The target was a bacterial gluconokinase.

Target sequence: MDFKPSKVVVLIGLSGSGKSFVAQRLAQKLGYTVLRSDEIRKTLAGLNPYQDAKSEFGKGIYTEEMTQKVYRTMVEKAKDIVRKGGKVVLDATFLRNWQRELVLRLFPSAVFVWVWAPEEVVLERLKNRKGDISDATPEVYFKQKERFEPPTELLTTFVIRSDEWEKLIPFLE

Starting binder sequence: MSRRERLMRRLRELYQSVIESDLDEDIRYEMLGEISDSYFSLQIGGQSDDEYDEIEELIDKFERIVQ

Here is the predicted structure of the unmutated complex.
């Protein structure tokens, strides 16, 4: 049985769990290109004011629509990179089944990595961060936790703390 | 089915059971991490009989916890 390195790694986890640290390590040590949902969302939001000036940001069905655009855009960017021979790590929460299924439909061999940290650790991390691209606060964390759909649709995922990222190396080289 | 394949099947079933359990959240995550470690080490292969025994003992222990 020959193992082939996965070209697509999908991170799963709540804000503050350490996903970006794992993504950075994969990029630095294994040559993955990082695709960040936060960056894609900012770019799409900058384009959306020209098309939909009457919509209210962050409310109701419009927020869900933007999230759908973000994940579809991310998967299309991943497809382009992989076609050109590259490797990608998808740095987003991937909290819902439909988000993970978007990836599986295009990349059946994608590696899913569920990154976690104890709640106390997450809350301390979120209190100490300055606002930047990510607007993660304790309040956001708890809302994400309420919406989280555990990946029961996957047979098995890697489940790691961020400092355990080296466990992935035998499967990604 | 080989021993390796039987243990991998039990780990997949245990993964589902722990996710669906009402155990404390941090305990669930720690258990899922050990399940994941064992599962993917079996996927690489190369275990000794002692290593199979250790994985089976882990599975037996966790199955009792989620019962």
């Amino acid at each position: 049985m020959d193992f082939k390195p996965s070209k697509v790694v999908v991170l799963i986890g709540l804000s503050g769990s350490g996903k970006s640290f794992v993504a950075q390590r994969l990029a630095q040590k294994l040559g993955y290109t990082v695709l960040r949902s936060d960056e894609i969302r900012k770019t799409l939001a900058g384009l959306n004011p020209y098309q939909d000036a009457k919509s209210e940001f962050g409310k109701g069905i419009y927020t869900e629509e933007m999230t759908q655009k973000v994940y579809r855009t991310m998967v299309e960017k991943a497809k382009d990179i992989v076609r050109k021979g590259g490797k990608v790590v998808l740095d987003a929460t991937f909290l819902r089944n439909w988000q993970r299924e978007l990836v599986l439909r295009l990349f059946p061999s994608a590696v899913f990595v569920w990154v976690w940290a104890p709640e106390e650790v997450v809350l301390e991390r979120l209190k100490n961060r300055k606002g930047d691209i990510s607007d993660a606060t304790p309040e956001v964390y708890f809302k994400q936790k309420e919406r989280f759909e555990p990946p029961t649709e996957l047979l098995t995922t890697f489940v790691i703390r961020s400092d355990e990222w080296e466990k992935l190396i035998p499967f990604l080289e | 089915m080989s021993r390796r394949e039987r243990l991998m099947r039990r780990l997949r079933e245990l993964y589902q059971s722990v996710i669906e359990s009402d155990l404390d959240e941090d305990i669930r995550y720690e258990m899922l991490g050990e399940i994941s470690d064992s599962y993917f080490s079996l996927q690489i292969g190369g275990q000794s009989d002692d290593e199979y025994d250790e994985i089976e003992e882990l599975i037996d222990k966790f199955e009792r916890i989620v019962q």

All structures and binding effects described here were computed, and they would need to be confirmed by experiment.

With E25V+F40Y, the binder was predicted to bind the target much as the starting design did, so the latter remained the baseline, the best design so far. Both mutations lay in the binder's second helix. Valine gave up E25's salt bridge to target K145, but also removed a negative charge near target E119, effects that may have cancelled. Tyrosine kept F40's contacts with target T157, F158 and F171, losing only T156.

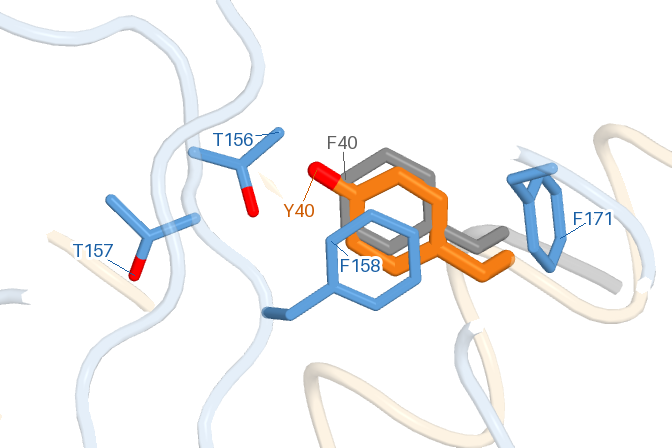
F40Y is shown with the old side chain in gray, the new one in orange, and target T156, T157, F158 and F171 in blue. In every panel, a dashed line is a polar contact in that particular model; some don't hold up in repeat predictions, and the text doesn't count them.

In comparison to the baseline, the binder carrying E30L+L32W showed a large loss of predicted affinity and was set aside. In the second helix, L30 still lay against target W116, and W32 still met target W114 and V159. Binder Y15 gained a hydrogen bond to the backbone of target P151, while binder D26 lost target P118. Tryptophan may have been too bulky for leucine's place, although the two mutations were not separated.

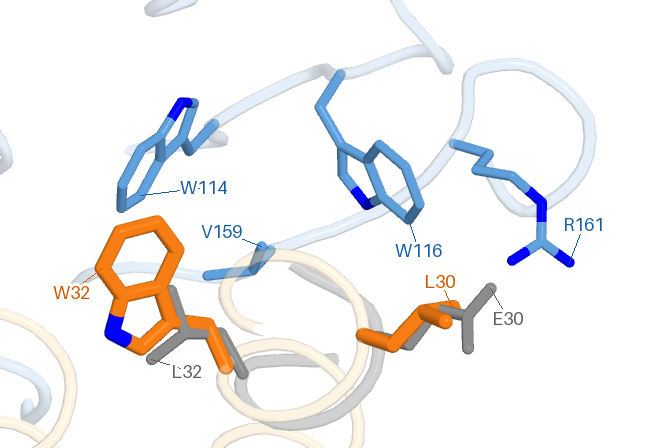
L32W and E30L are shown with target W114, W116, V159 and R161.

With S36D, predicted binding weakened greatly, and the mutation was dropped. S36, in the second helix, had rested against target F158 and V159 and hydrogen-bonded to the backbone of target T157 and V159. The aspartate variant could not be placed reliably on the target. A larger, charged side chain probably could not be accommodated so close to the target's main chain.

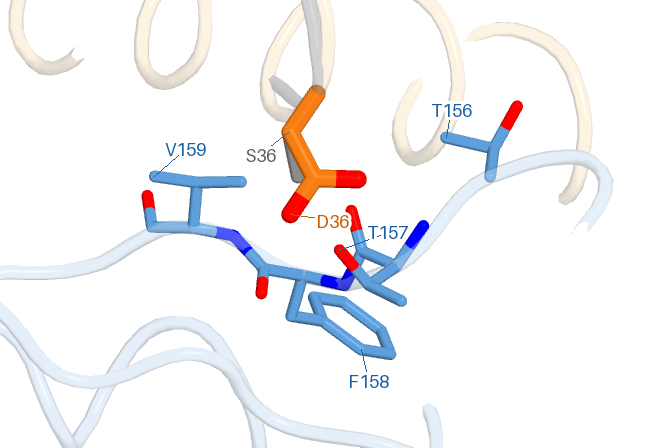
S36D is overlaid on the earlier design's pose, beside target T156, T157, F158 and V159.

With E25P, the binder was expected to bind about as before, leaving the baseline unchanged. Like valine, proline made no lasting contact, removing both the attraction to target K145 and the repulsion from target E119. Binder S36 also lost its hydrogen bond to target T157. Position 25 thus appeared to contribute little overall, and it probably tolerated proline because it lay near the start of its helix.

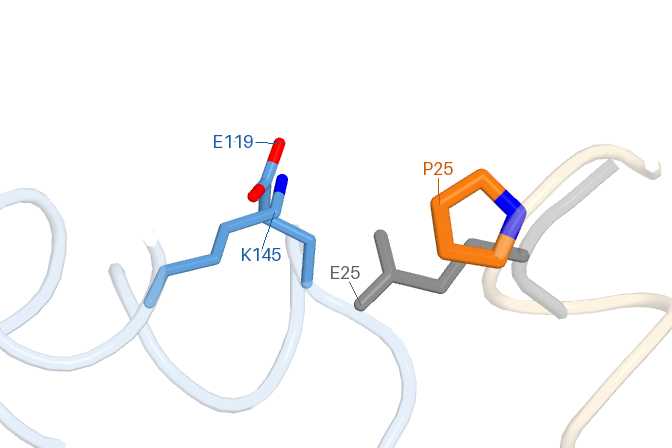
E25P is shown with target E119 and K145.

Relative to the baseline, the binder carrying Y39F+F40L lost predicted affinity and was not retained. Removing the hydroxyl at position 39, in the second helix, shifted its contact from target T156 to L155. L40 still reached target F158 and F171, but no longer T156 or T157. Leucine may have covered this patch less fully than an aromatic ring, though either mutation could have been responsible.

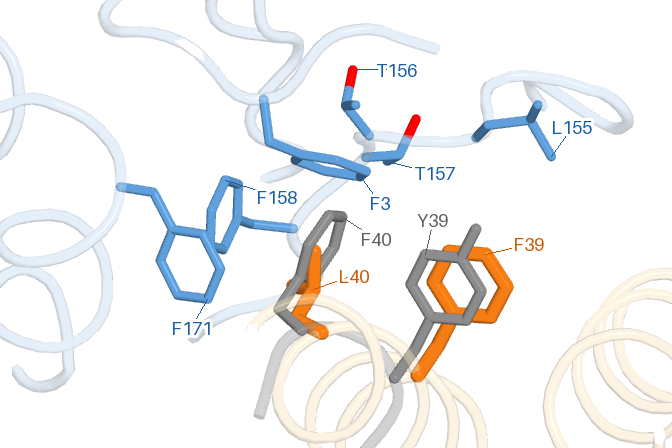
F40L and Y39F are shown with target L155, T156, T157, F158 and F171.

With I44V, predicted binding held steady, and the baseline stood. Valine, one carbon smaller, leaned on target F171 from the second helix just as isoleucine had. The extra carbon evidently added little.

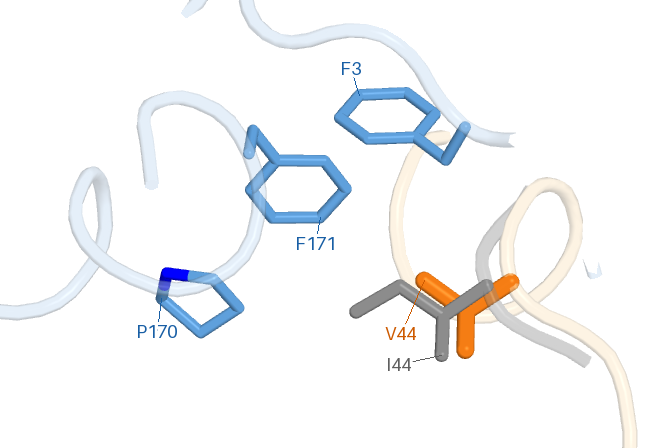
I44V is shown with target F3, P170 and F171.

With S36H, the binder was predicted to bind far less avidly, and the design was discarded. Serine's close fit against target F158 and V159 and its backbone hydrogen bonds gave way to a complex with no dependable arrangement. Since aspartate and histidine differ chemically yet fared alike, the likeliest explanation was a lack of room at position 36.

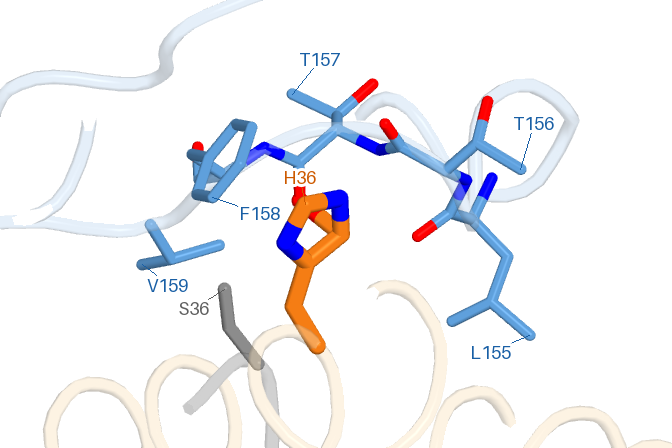
S36H is shown with target L155, T156, T157, F158 and V159.

In comparison to the baseline, the binder carrying I44K gained predicted affinity and became the new baseline. Lysine contacted target F171, as isoleucine and valine had, so the contacts alone did not explain the gain. One possibility was that a long, flexible side chain could rest its carbons on the ring while keeping its polar tip in water.

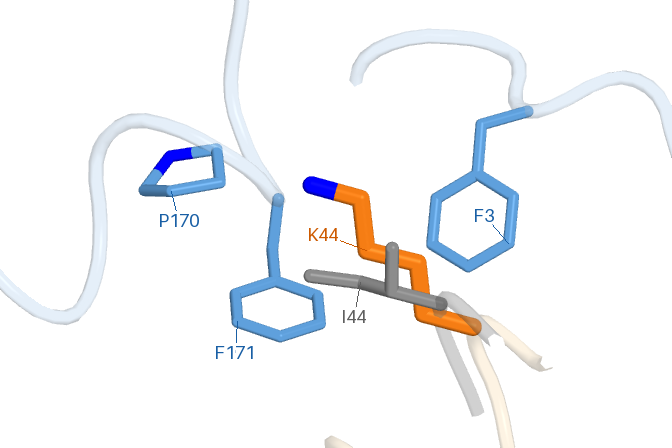
I44K is shown with target F3, P170 and F171.

With L32A, predicted binding weakened, so leucine was kept. Alanine still touched target V159 but fell short of W114. Binder Y15 picked up a contact with V159, while binder Q16 and S36 lost theirs with target T152 and F158, respectively. Leucine's reach to the tryptophan probably helped to seat the second helix on the target's strands.

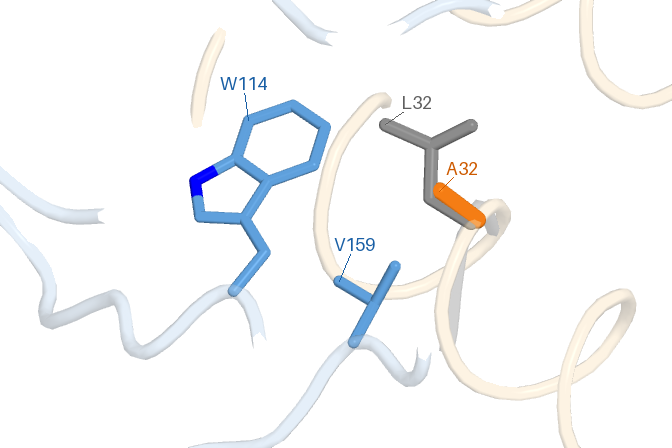
L32A is shown with target W114 and V159.

With E30R, the binder was expected to bind as it had before, and the mutation was not adopted. In the baseline, E30 lay against target W116 and formed a salt bridge with target R161. Arginine preserved the tryptophan contact but brought a positive charge near R161. Tolerance of this reversal suggested that the salt bridge mattered little.

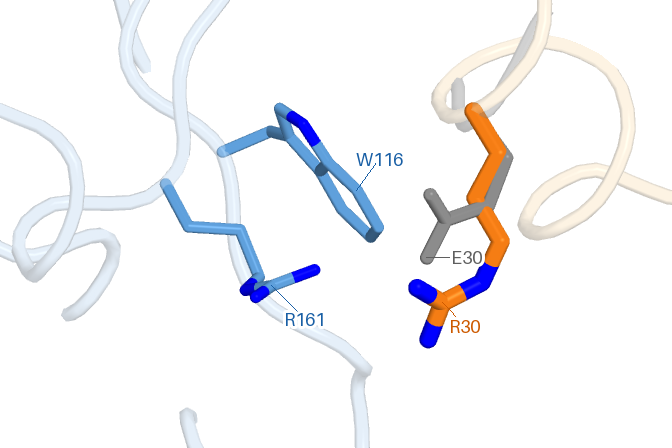
E30R is shown with target W116 and R161.

Compared with the baseline, the binder carrying Y15L+F40L showed a loss of predicted affinity and was set aside. Y15, in the first helix, had grazed target W114, P151, L154, T157 and V159, whereas leucine settled on L154 and L155. Nearby, binder I19 exchanged target W114 and P150 for L154. L40 kept target F158 and F171 but traded T157 for T156. Both designs containing F40L had now fared worse, which pointed to a preference for a ring there without isolating it.

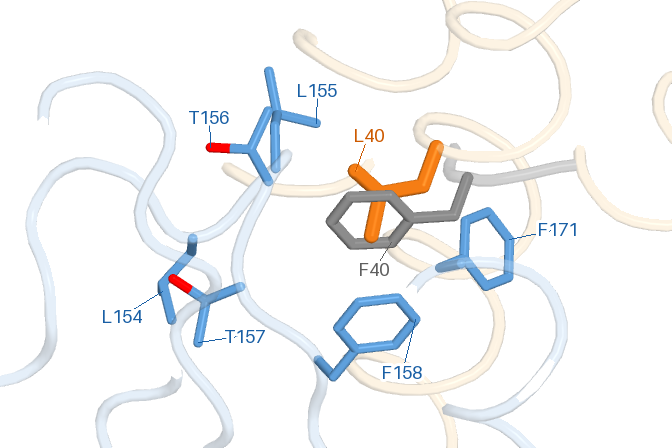
F40L is shown with target L154, L155, T156, T157, F158 and F171.

With Y29M+Y39I, predicted binding improved, and both second-helix mutations entered the baseline. Methionine retained tyrosine's contacts with target W114 and W116, and its flexible, sulfur-containing chain may have fitted these rings better. Y39 had made no persistent contact in the preceding baseline, and I39 only brushed target T156. Meanwhile, binder R12 in the first helix moved from target L155 to E153, forming hydrogen bonds with the E153 backbone and with T156. The gain could not be assigned to either mutation alone.

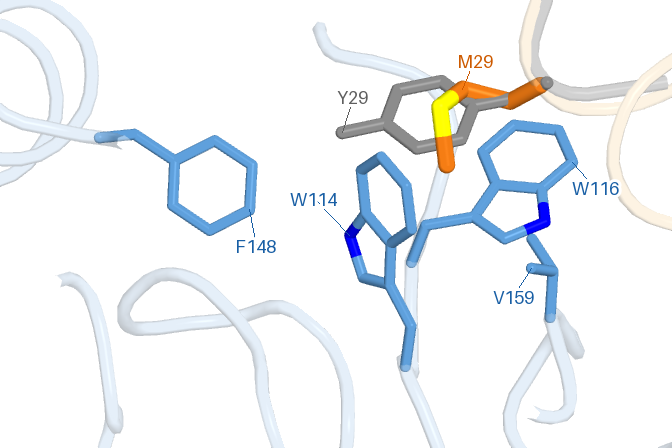
Y29M is shown with target W114, W116, F148 and V159.

With R12Q+D26N, the binder was predicted to bind about as avidly as the baseline, which was retained. Q12 lost arginine's hydrogen bonds to target E153 and T156 and only skimmed L155. N26, early in the second helix, met target P118 as aspartate had. New contacts of binder Q16 and I19 with target T152 may have compensated, or the arginine's bonds may have been worth little.

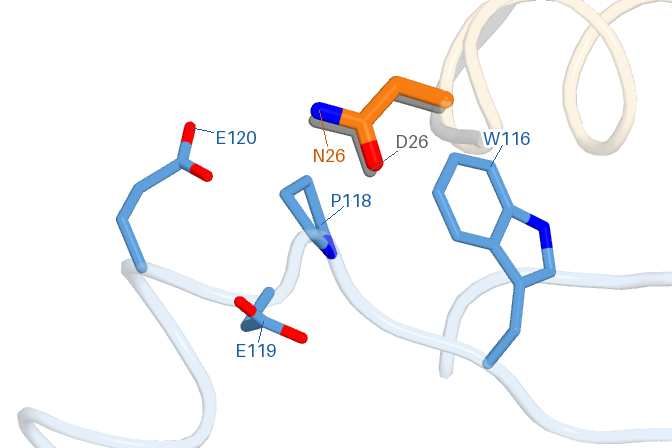
D26N is shown with target W116, P118, E119 and E120.

Against the baseline, the binder carrying L32K+Q43A suffered a large loss of predicted affinity and was dropped. No reliable binding position emerged for it. Q43, in the second helix, had made only a glancing contact with target T156, whereas L32 had fitted against target W114 and V159. Placing a charge on that nonpolar surface was the more plausible cause, although L32K was not examined alone.

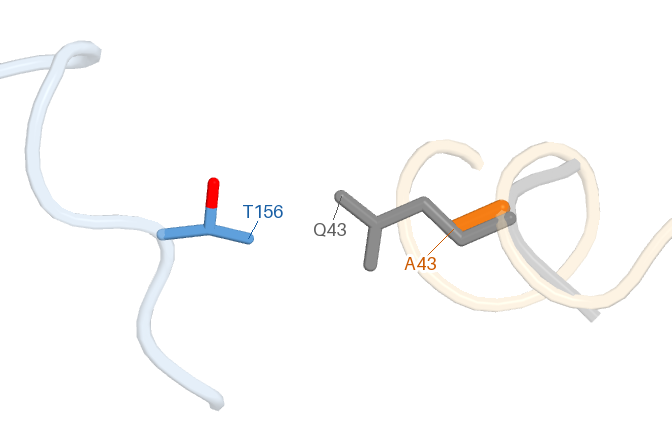
Q43A is overlaid on the earlier design's pose, beside target T156.

With Q16P, predicted binding weakened, and glutamine stayed. Q16 had only lightly touched target T152 and E153, and proline still grazed T152. However, binder R12, one turn away, lost its contacts with target E153 and T156. Proline lacks the backbone amide hydrogen that a helix needs, so it probably distorted the first helix where it faced this target loop.

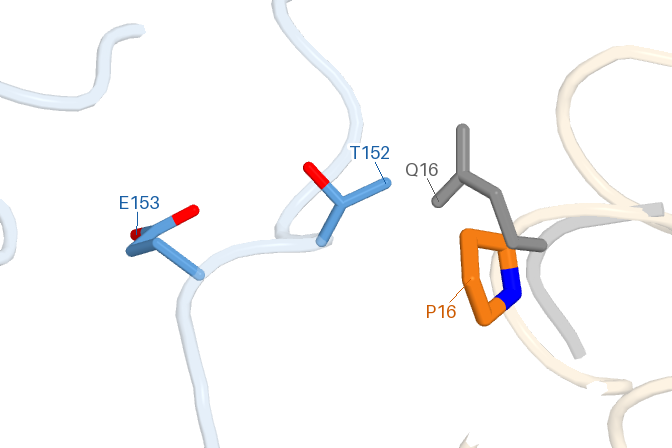
Q16P is shown with target T152 and E153.

With D26S+K44E, the binder was expected to bind much as before, so neither mutation was carried forward. Serine at position 26 contacted target W116 in place of P118, and glutamate lay against target F171 as lysine had. Unless the two effects offset each other, position 44 did not require a positive charge, and another long, polar side chain could serve.

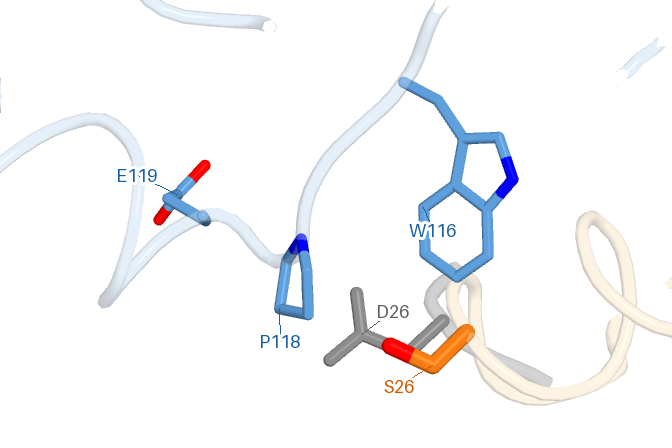
D26S is shown with target W116, P118 and E119.

In comparison to the baseline, the binder carrying D26N+D37Y gained predicted affinity, and both mutations were kept. N26 preserved the contact with target P118. Y37, in the second helix, gave up aspartate's salt bridge to target K167 but still lay against that residue and also reached target F158 and F171. Broader nonpolar contact probably outweighed the lost charge pair. D26N had brought no gain alongside R12Q, making D37Y the likelier contributor, though this was not proven.

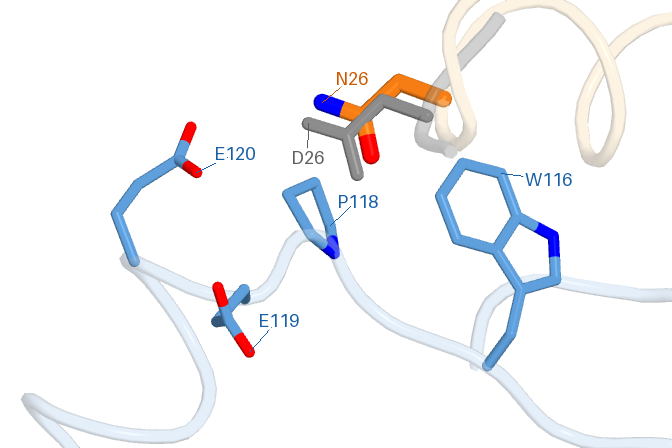
D26N is shown with target W116, P118, E119 and E120.

This design, carrying D26N+Y29M+D37Y+Y39I+I44K, was the best overall and was predicted to bind far better than the starting binder. Its interface was modelled with confidence and included a hydrogen bond from binder K44 to the backbone of target P170.

Final binder sequence: MSRRERLMRRLRELYQSVIESDLDENIRMEMLGEISYSIFSLQKGGQSDDEYDEIEELIDKFERIVQ

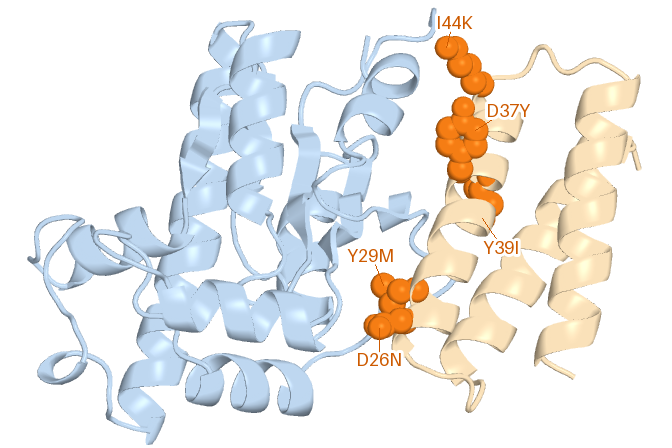
The whole final complex is shown with the target in pale blue, the binder in pale orange, and side chains that differ from the start as orange spheres.

Taken together, the predictions favored a binder whose second helix covered the target's nonpolar surface from W114 and W116, across F158 and V159, to F171. The most sensitive binder positions were 36, where a small serine could hydrogen-bond to the target backbone, and 32, where a medium-sized hydrophobic leucine spanned target W114 and V159. With less certainty, since these mutations came in pairs, they favored aromatic rings at binder positions 37 and 40 against target F158 and F171, and methionine at 29, accompanied by isoleucine at 39. A long side chain with a polar tip suited position 44. An unbroken first helix, presenting Y15 and I19 to the target loop around P150 to E153, completed the interface.

The predictions disfavored enlarging binder residue 36, shrinking residue 32 and placing proline at 16, and probably also bulk or charge at 32 and leucine at 40. Binder positions 12, 25, 26 and 30 appeared permissive, and the salt bridges examined could be given up at no evident predicted cost.